A phenylalanine, the only aromatic residue in the site, sits on a strand of this target, a DUF3862 domain-containing protein from Lacticaseibacillus pantheris. The binder is a 125-residue nanobody.

Target sequence, possibly one domain of the protein: MKTDRKNDITLDAYNKITTSTSYDDVNKQLGEPNSINESVFSGTTTLIAVYMNKDMTQFATITFTNNAVSSKTETNLK

Starting nanobody: QVQLVESGGGSVQAGGSLRLSCAASGTTSNIVNLGWFRQAPGKEREGVAALLVSLGSTYYADSVKGRFTVSLDNAKNTVYLQMNSLKPEDTALYYCAAIQRSASDPYSHRANIYWGQGTQVTVSA

Modelled complex:
Amino acid sequence: MKTDRKNDITLDAYNKITTSTSYDDVNKQLGEPNSINESVFSGTTTLIAVYMNKDMTQFATITFTNNAVSSKTETNLK
Amino acid sequence: QVQLVESGGGSVQAGGSLRLSCAASGTTSNIVNLGWFRQAPGKEREGVAALLVSLGSTYYADSVKGRFTVSLDNAKNTVYLQMNSLKPEDTALYYCAAIQRSASDPYSHRANIYWGQGTQVTVSA
Repeated sequence: MKTDRKNDITLDAYNKITTSTSYDDVNKQLGEPNSINESVFSGTTTLIAVYMNKDMTQFATITFTNNAVSSKTETNLK
Repeated sequence: QVQLVESGGGSVQAGGSLRLSCAASGTTSNIVNLGWFRQAPGKEREGVAALLVSLGSTYYADSVKGRFTVSLDNAKNTVYLQMNSLKPEDTALYYCAAIQRSASDPYSHRANIYWGQGTQVTVSA
């Protein structure tokens, strides 16, 4: 997947993402993710989106269950 | 802690190919990201390609998309960079790097970046 997102995400922007926020609303706040991985199992959709900053050492991973943020992690955001 | 050793650099004419290897040893658990970076003389180091270990997803700088491929051989603990259609502007010292969370603090969101020593790639016109 790409690293050509228009703006890097910050730790502050990441921290403002709350549980149950929809995929579209997260992307309004953070921009489009660099990659997504989707699976559907027994009617449950899990979508994992990765937001990779241009330096490739800073990124966030946000997991959505049925279109709602269910977990998030970050590495080295500033 | 992980230790990284790059190999496979060398000189090649424009249009050629090279495959870089990065062997990981020591403690390889808790690696989050493996990547390739490069630095040309007088320029800042830039990210070239990265692989997010948990998902297997890959990321590339715009300047190398379609020409370079990063991959991981888990059995050998080795990450590769296949470089095709090389151009003179690809000339640089290429580094492998690993982002690894501390085993003693697995709940920390901070991770250390460990660098190899680099391998030179020179592409002549």

Every structure and binding outcome here is computed, and none is measured. Numbering runs sequentially along each chain and follows no antibody scheme, making that phenylalanine target F59. Edits are always to the binder, and each candidate is compared with its parent, the best design so far.

Binder L55, in CDR2, rests against target I48. Could you say whether L55T is a favourable change?

Prediction: Neutral, neither favourable nor harmful. T55 only brushes target N37 and I48, which suggests that the leucine contact contributes little. The parent stays.

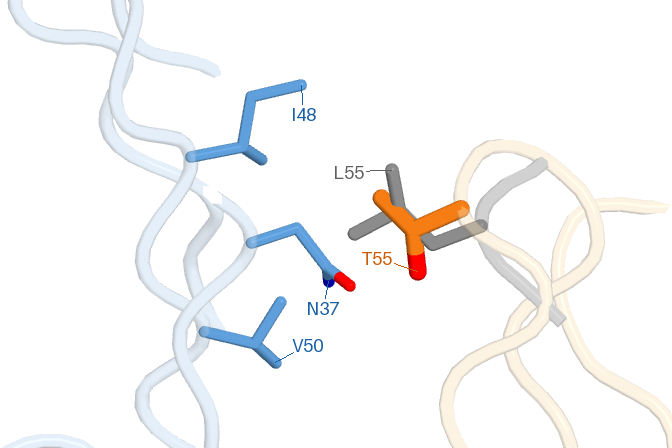
L55T near target N37, I48 and V50, with the old side chain gray, the new one orange and target residues blue. In every panel, a dashed line is a polar contact in that particular model; a bond that most other predictions lack is treated as absent in the text.

L55 lies against target I48, S57 in CDR2 grazes target S35, and I99 in CDR3 meets target T57 and T75. Do L55F, S57D and I99V weaken binding?

Prediction: No, modelled binding looks unaffected. F55 keeps target I48, D57 contacts target K2 and hydrogen-bonds to S35 and N37, and V99 loses target T75. Gains and losses may cancel, and the edits are dropped.

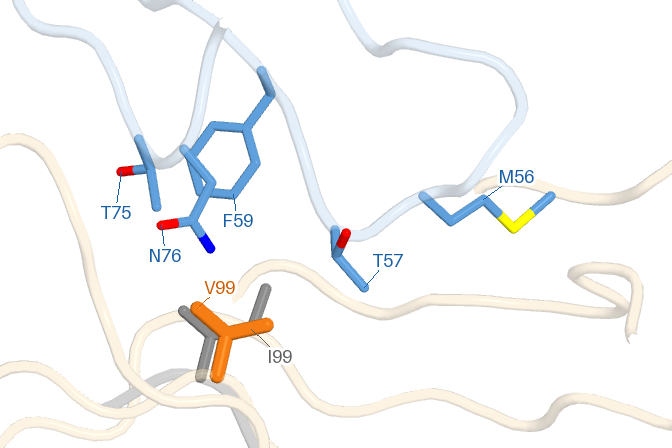
I99V with target M56, T57, F59, T75 and N76.

In CDR3, I99 touches target T57 and T75, A103 has no lasting contact, and A111 skims target T75 and N76. Before I99L, A103P and A111L go on the order sheet, do they hurt binding?

Prediction: No, they are expected to help, and this candidate becomes the parent. L99 keeps target T57, while L111 covers target T75 and hydrogen-bonds through its backbone to N76. P103 still has no steady partner. The larger side chain at 111 plausibly fills space that alanine leaves open, though no edit is isolated.

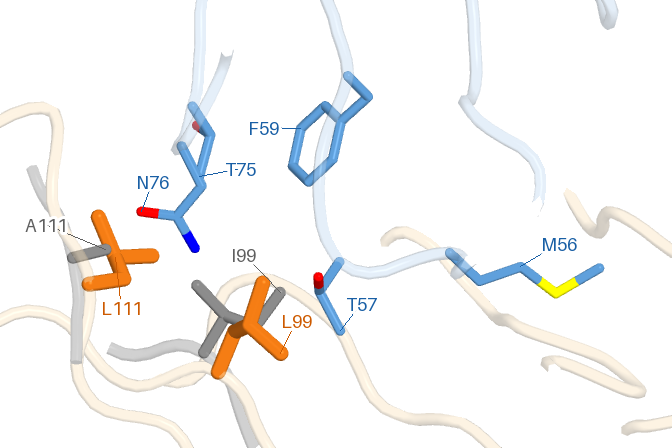
I99L and A111L with target M56, T57, F59, T75 and N76.

H109, in CDR3, leans on and hydrogen-bonds to target E74, and shares a backbone hydrogen bond with target N76. Does H109N improve complementarity?

Prediction: Yes, computed binding improves, and the edit is carried forward. N109 keeps the packing and the backbone bond but loses the hydrogen bond to target E74. The contacts do not explain the gain.

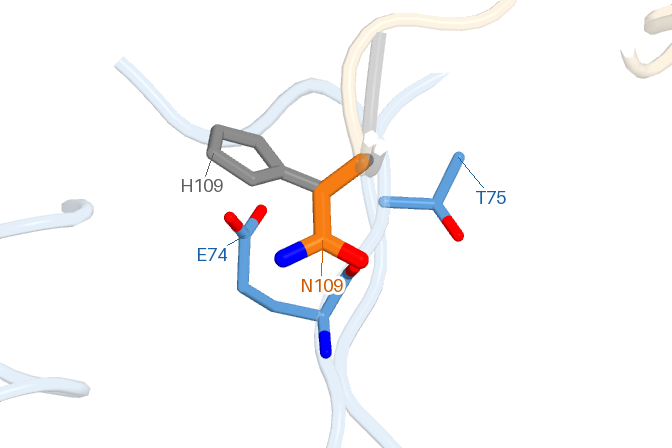
H109N beside target E74 and T75.

V32, in CDR1, lightly touches target F59, while L111 engages target T75 and N76. Are V32F and L111Y tolerated without loss of affinity?

Prediction: No, predicted affinity falls sharply, and the parent stays. The nanobody cannot be placed reliably, so its new contacts are unknown. Either aromatic ring may be too bulky for its position.

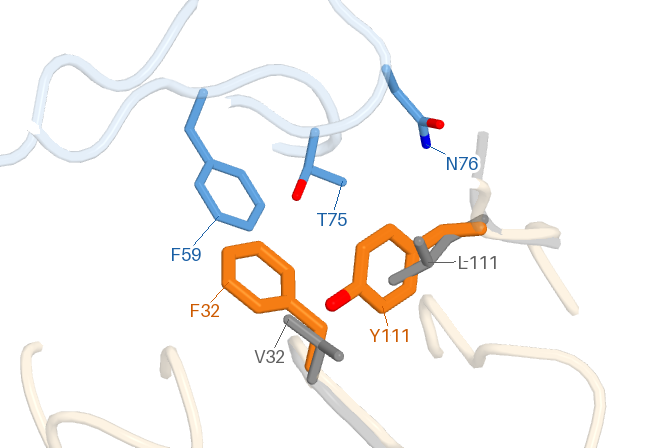
L111Y and V32F laid onto the parent's pose, with target F59, T75 and N76.

In CDR2, T58 has no steady partner, while Y59 spreads over target N34, S35, V50 and M52 and hydrogen-bonds to S35. N109 holds target E74 and N76. Do T58G, Y59G and N109G cost us anything?

Prediction: Yes, much of the modelled binding is lost, and the edits are discarded. The glycines only skim the target, and new hydrogen bonds from binder S57 to target S35 and N37 do not compensate. Lost packing and a looser backbone are both likely causes.

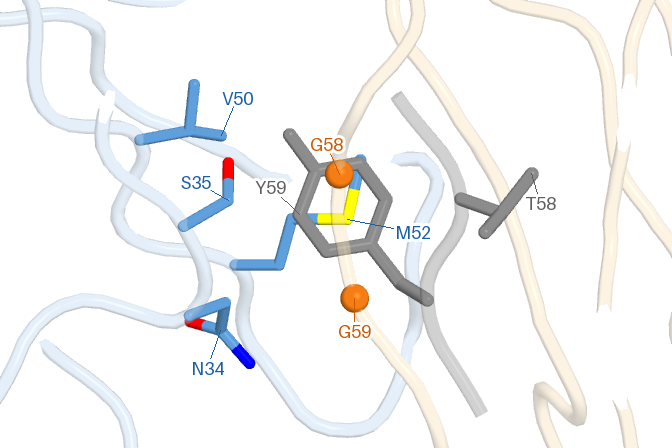
Y59G and T58G with target N34, S35, V50 and M52.

N109 sits against target E74, its backbone paired with target N76. Would you call N109R alone a favourable change?

Prediction: No, it is strongly unfavourable, so N109 stays. R109 makes only glancing contact with target T73 through N76. Despite the nearby negative charge of target E74, the long arginine probably fits less well than compact asparagine.

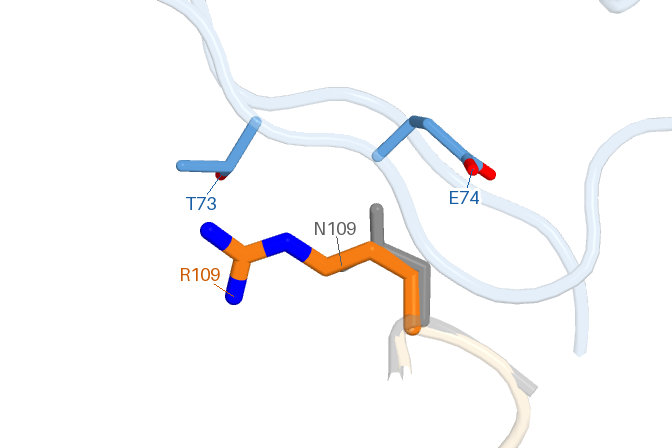
N109R beside target T73 and E74.

Y59 covers target N34, S35, V50 and M52, and I113 in CDR3 touches target T57. Do Y59W and I113P weaken binding?

Prediction: Yes, computed binding is far weaker, and neither edit is kept. W59 contacts target N34, M52 and M56 but gives up V50 and S35, including the hydrogen bond. P113 still meets target T57. The larger ring may sit poorly, or proline may strain the loop.

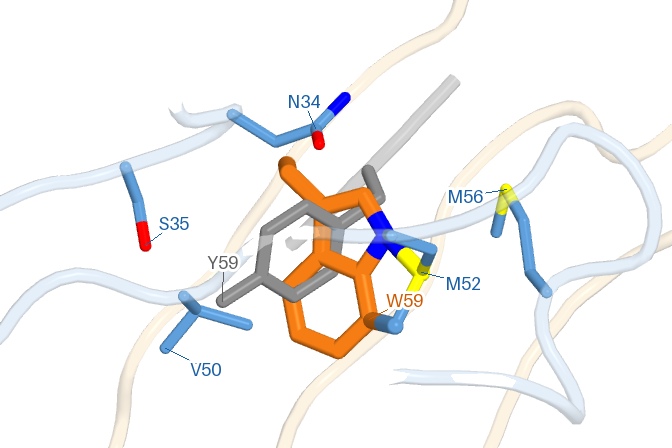
Y59W with target N34, S35, V50, M52 and M56.

L52, in CDR2, nestles against target V50 and F59, and L111 against target T75. Before we order L52Q with L111Y, does the pair hurt binding?

Prediction: Yes, binding is expected to suffer badly, and the parent stays. No dependable bound structure emerges. Glutamine would put a polar group on a hydrophobic patch. Both candidates carrying L111Y lack a clear pose, which casts suspicion on it without isolating it.

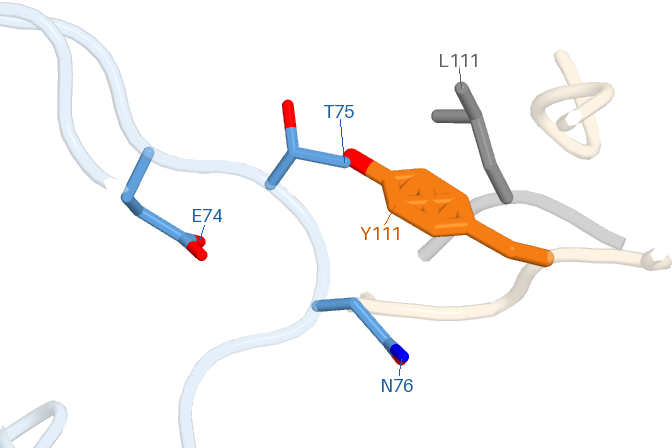
L111Y with target E74, T75 and N76.

N33, in CDR1, touches target F59 and hydrogen-bonds to the backbone of target M56. N109 contacts target E74 and N76. Do N33A and N109R improve complementarity?

Prediction: No, modelled binding worsens greatly, and both are dropped. A33 loses the hydrogen bond and scarcely reaches target F59. R109 keeps the parent's contacts this time, so arginine need not break them. Because N109R is harmful alone, the loss cannot be assigned to N33A.

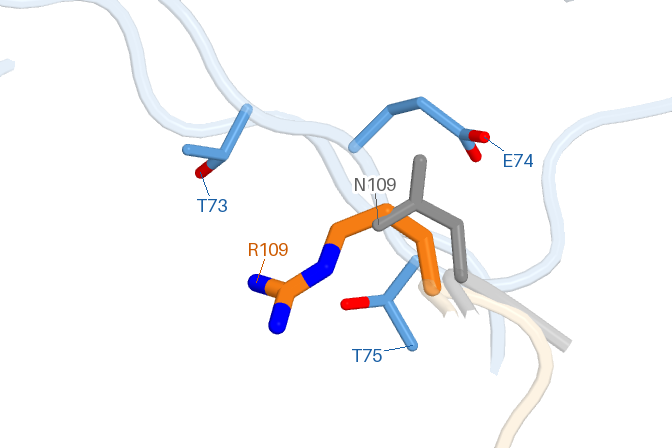
N109R with target T73, E74 and T75.

N33 has the same partners, target M56 and F59, while N112 in CDR3 has no stable contact. Are N33M and N112P tolerated without loss of affinity?

Prediction: Yes, and predicted affinity even improves, making this the new parent. M33 trades the old contacts for packing against target T57. Binder L52 gains target M52, and binder L99 gains target F59. Better hydrophobic packing may outweigh the lost hydrogen bond, and proline may stiffen CDR3, but their shares cannot be separated.

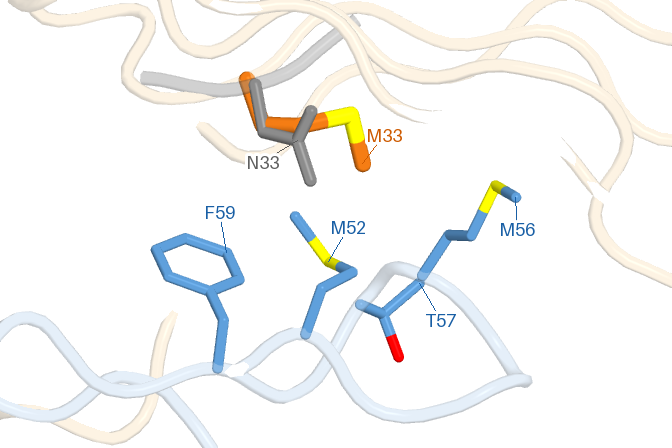
N33M with target M52, M56, T57 and F59.

In CDR3, L99 rests on target T57 and F59, and L111 on target T75. R110 forms a salt bridge with target E74, touches N76 and hydrogen-bonds to the backbone of L77. Do L99N, R110M and L111N cost us anything?

Prediction: Yes, a great deal of computed binding is lost, so the parent stays. N99 and M110 only graze the target, and N111 retains just its backbone bond to target N76. Removing both nonpolar packing and a charge pair probably loosens the loop's hold.

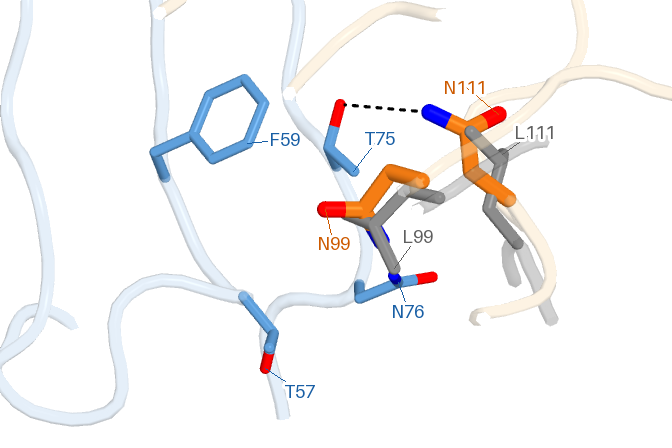
L99N and L111N with target T57, F59, T75 and N76.

Y59 lies across target N34, S35, V50 and M52, L99 meets target T57 and F59, and L111 meets target T75 and N76. Could you say whether Y59R, L99S and L111V are favourable together?

Prediction: No, they are unfavourable and are not kept. The nanobody shifts, with R59 reaching target M1, T3, N53 and M56. S99 touches target F59 and hydrogen-bonds to T75, while V111 packs against target T73 and makes backbone bonds to E74 and T75. Binder L52 loses target M52 and F59, so the new contacts may come at the expense of hydrophobic ones.

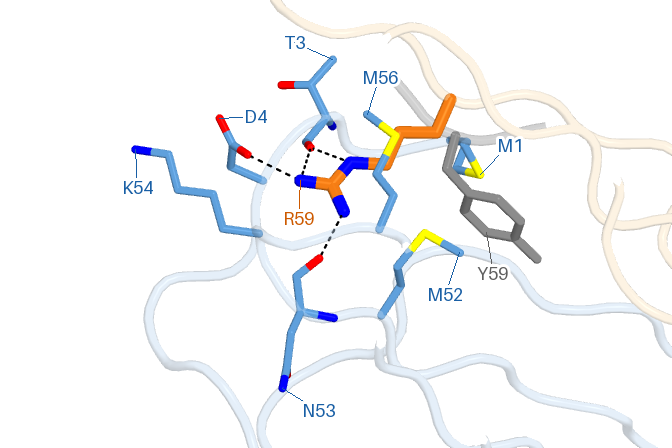
Y59R with target M1, T3, D4, M52, N53, K54 and M56.

L52 sits among target V50, M52 and F59, and L111 engages target T75 and N76. Do L52E and L111D weaken binding?

Prediction: Yes, modelled binding drops steeply, and the leucines stay. E52 has no lasting contact, D111 hardly reaches target T75 and N76, and binder M33 and L99 both lose target T57. Carboxylates are costly to bury, which likely makes them poor substitutes here.

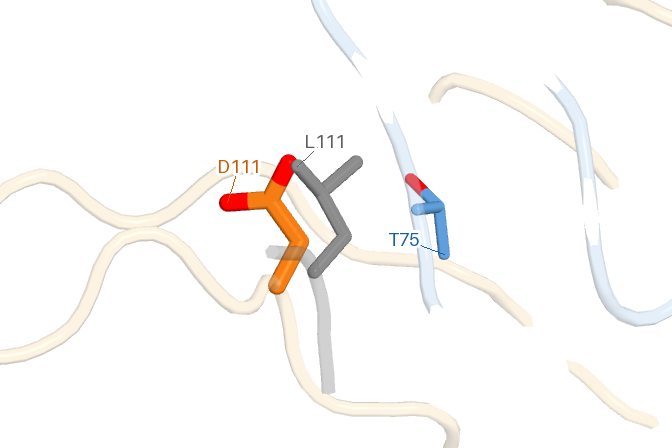
L111D near target T75, with the parent laid onto the new pose.

V32 now packs against target F59, Y59 spans target N34, S35, V50 and M52, and L111 holds target T75 and N76. Before V32I, Y59H and L111P go on the order sheet, do they hurt binding?

Prediction: Yes, binding is predicted to suffer, and the parent stays. I32 only brushes target F59 and T75, and H59 keeps target V50 and M52 but loses N34 and S35. P111 retains target T75 without the bond to N76, perhaps because proline lacks a backbone NH. Any of these losses could contribute.

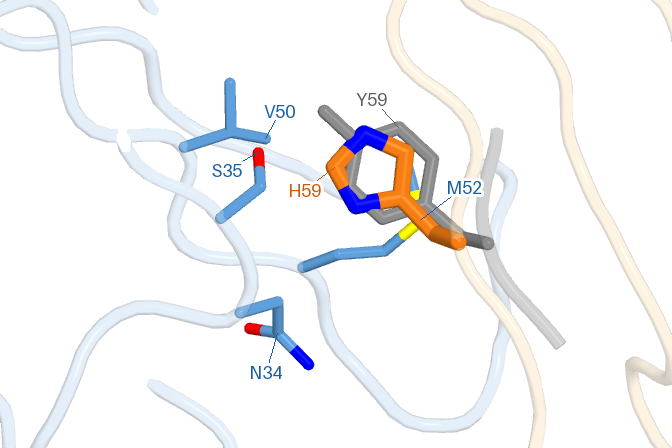
Y59H with target N34, S35, V50 and M52.

L52 contacts target V50, M52 and F59, L99 contacts target T57 and F59, and R110 engages target E74, N76 and L77. Do L52K, L99Y and R110K improve complementarity?

Prediction: No, computed binding is far worse, and none is kept. K52 retains only target V50. Y99 keeps target T57 and hydrogen-bonds to the backbone of M56, but loses F59. K110 keeps only the bond to target L77, so positive charge does not guarantee the salt bridge. Thinner hydrophobic cover and the lost charge pair probably both matter.

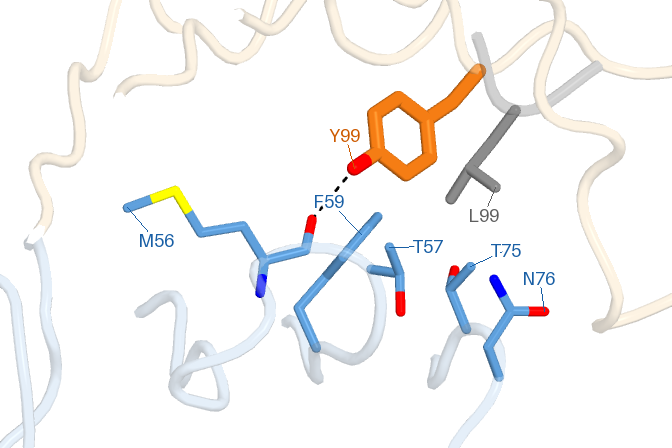
L99Y with target M56, T57, F59, T75 and N76.

The best design overall carries N33M, I99L, A103P, H109N, A111L and N112P. It is predicted to bind far better than the starting nanobody, and its interface is modelled with confidence.

Final sequence: QVQLVESGGGSVQAGGSLRLSCAASGTTSNIVMLGWFRQAPGKEREGVAALLVSLGSTYYADSVKGRFTVSLDNAKNTVYLQMNSLKPEDTALYYCAALQRSPSDPYSNRLPIYWGQGTQVTVSA

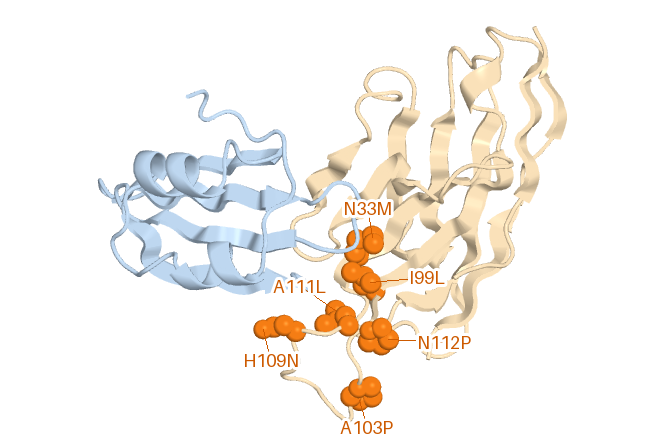
The final complex, with the target pale blue, the binder pale orange and side chains that differ from the start as orange spheres.

The predictions favour a binder that covers target V50, M52, M56, T57 and F59 with nonpolar side chains. Leucines at binder positions 52 and 99 do this alongside V32, M33, F37, A50 and I113. At binder position 59 they favour tyrosine, which combines broad packing with a hydrogen bond to target S35. Along target E74 to L77, they favour a compact asparagine at 109, arginine at 110 for the salt bridge, and leucine at 111, with the backbone bonds to target N76 intact. Binder position 55 appears tolerant.

The clearest single edit to avoid is N109R. Candidates also fare worse with polar or charged residues at 52 or 99, with replacements for Y59 or R110, and with aromatic, polar or proline residues at 111, although these cautions rest on combined edits.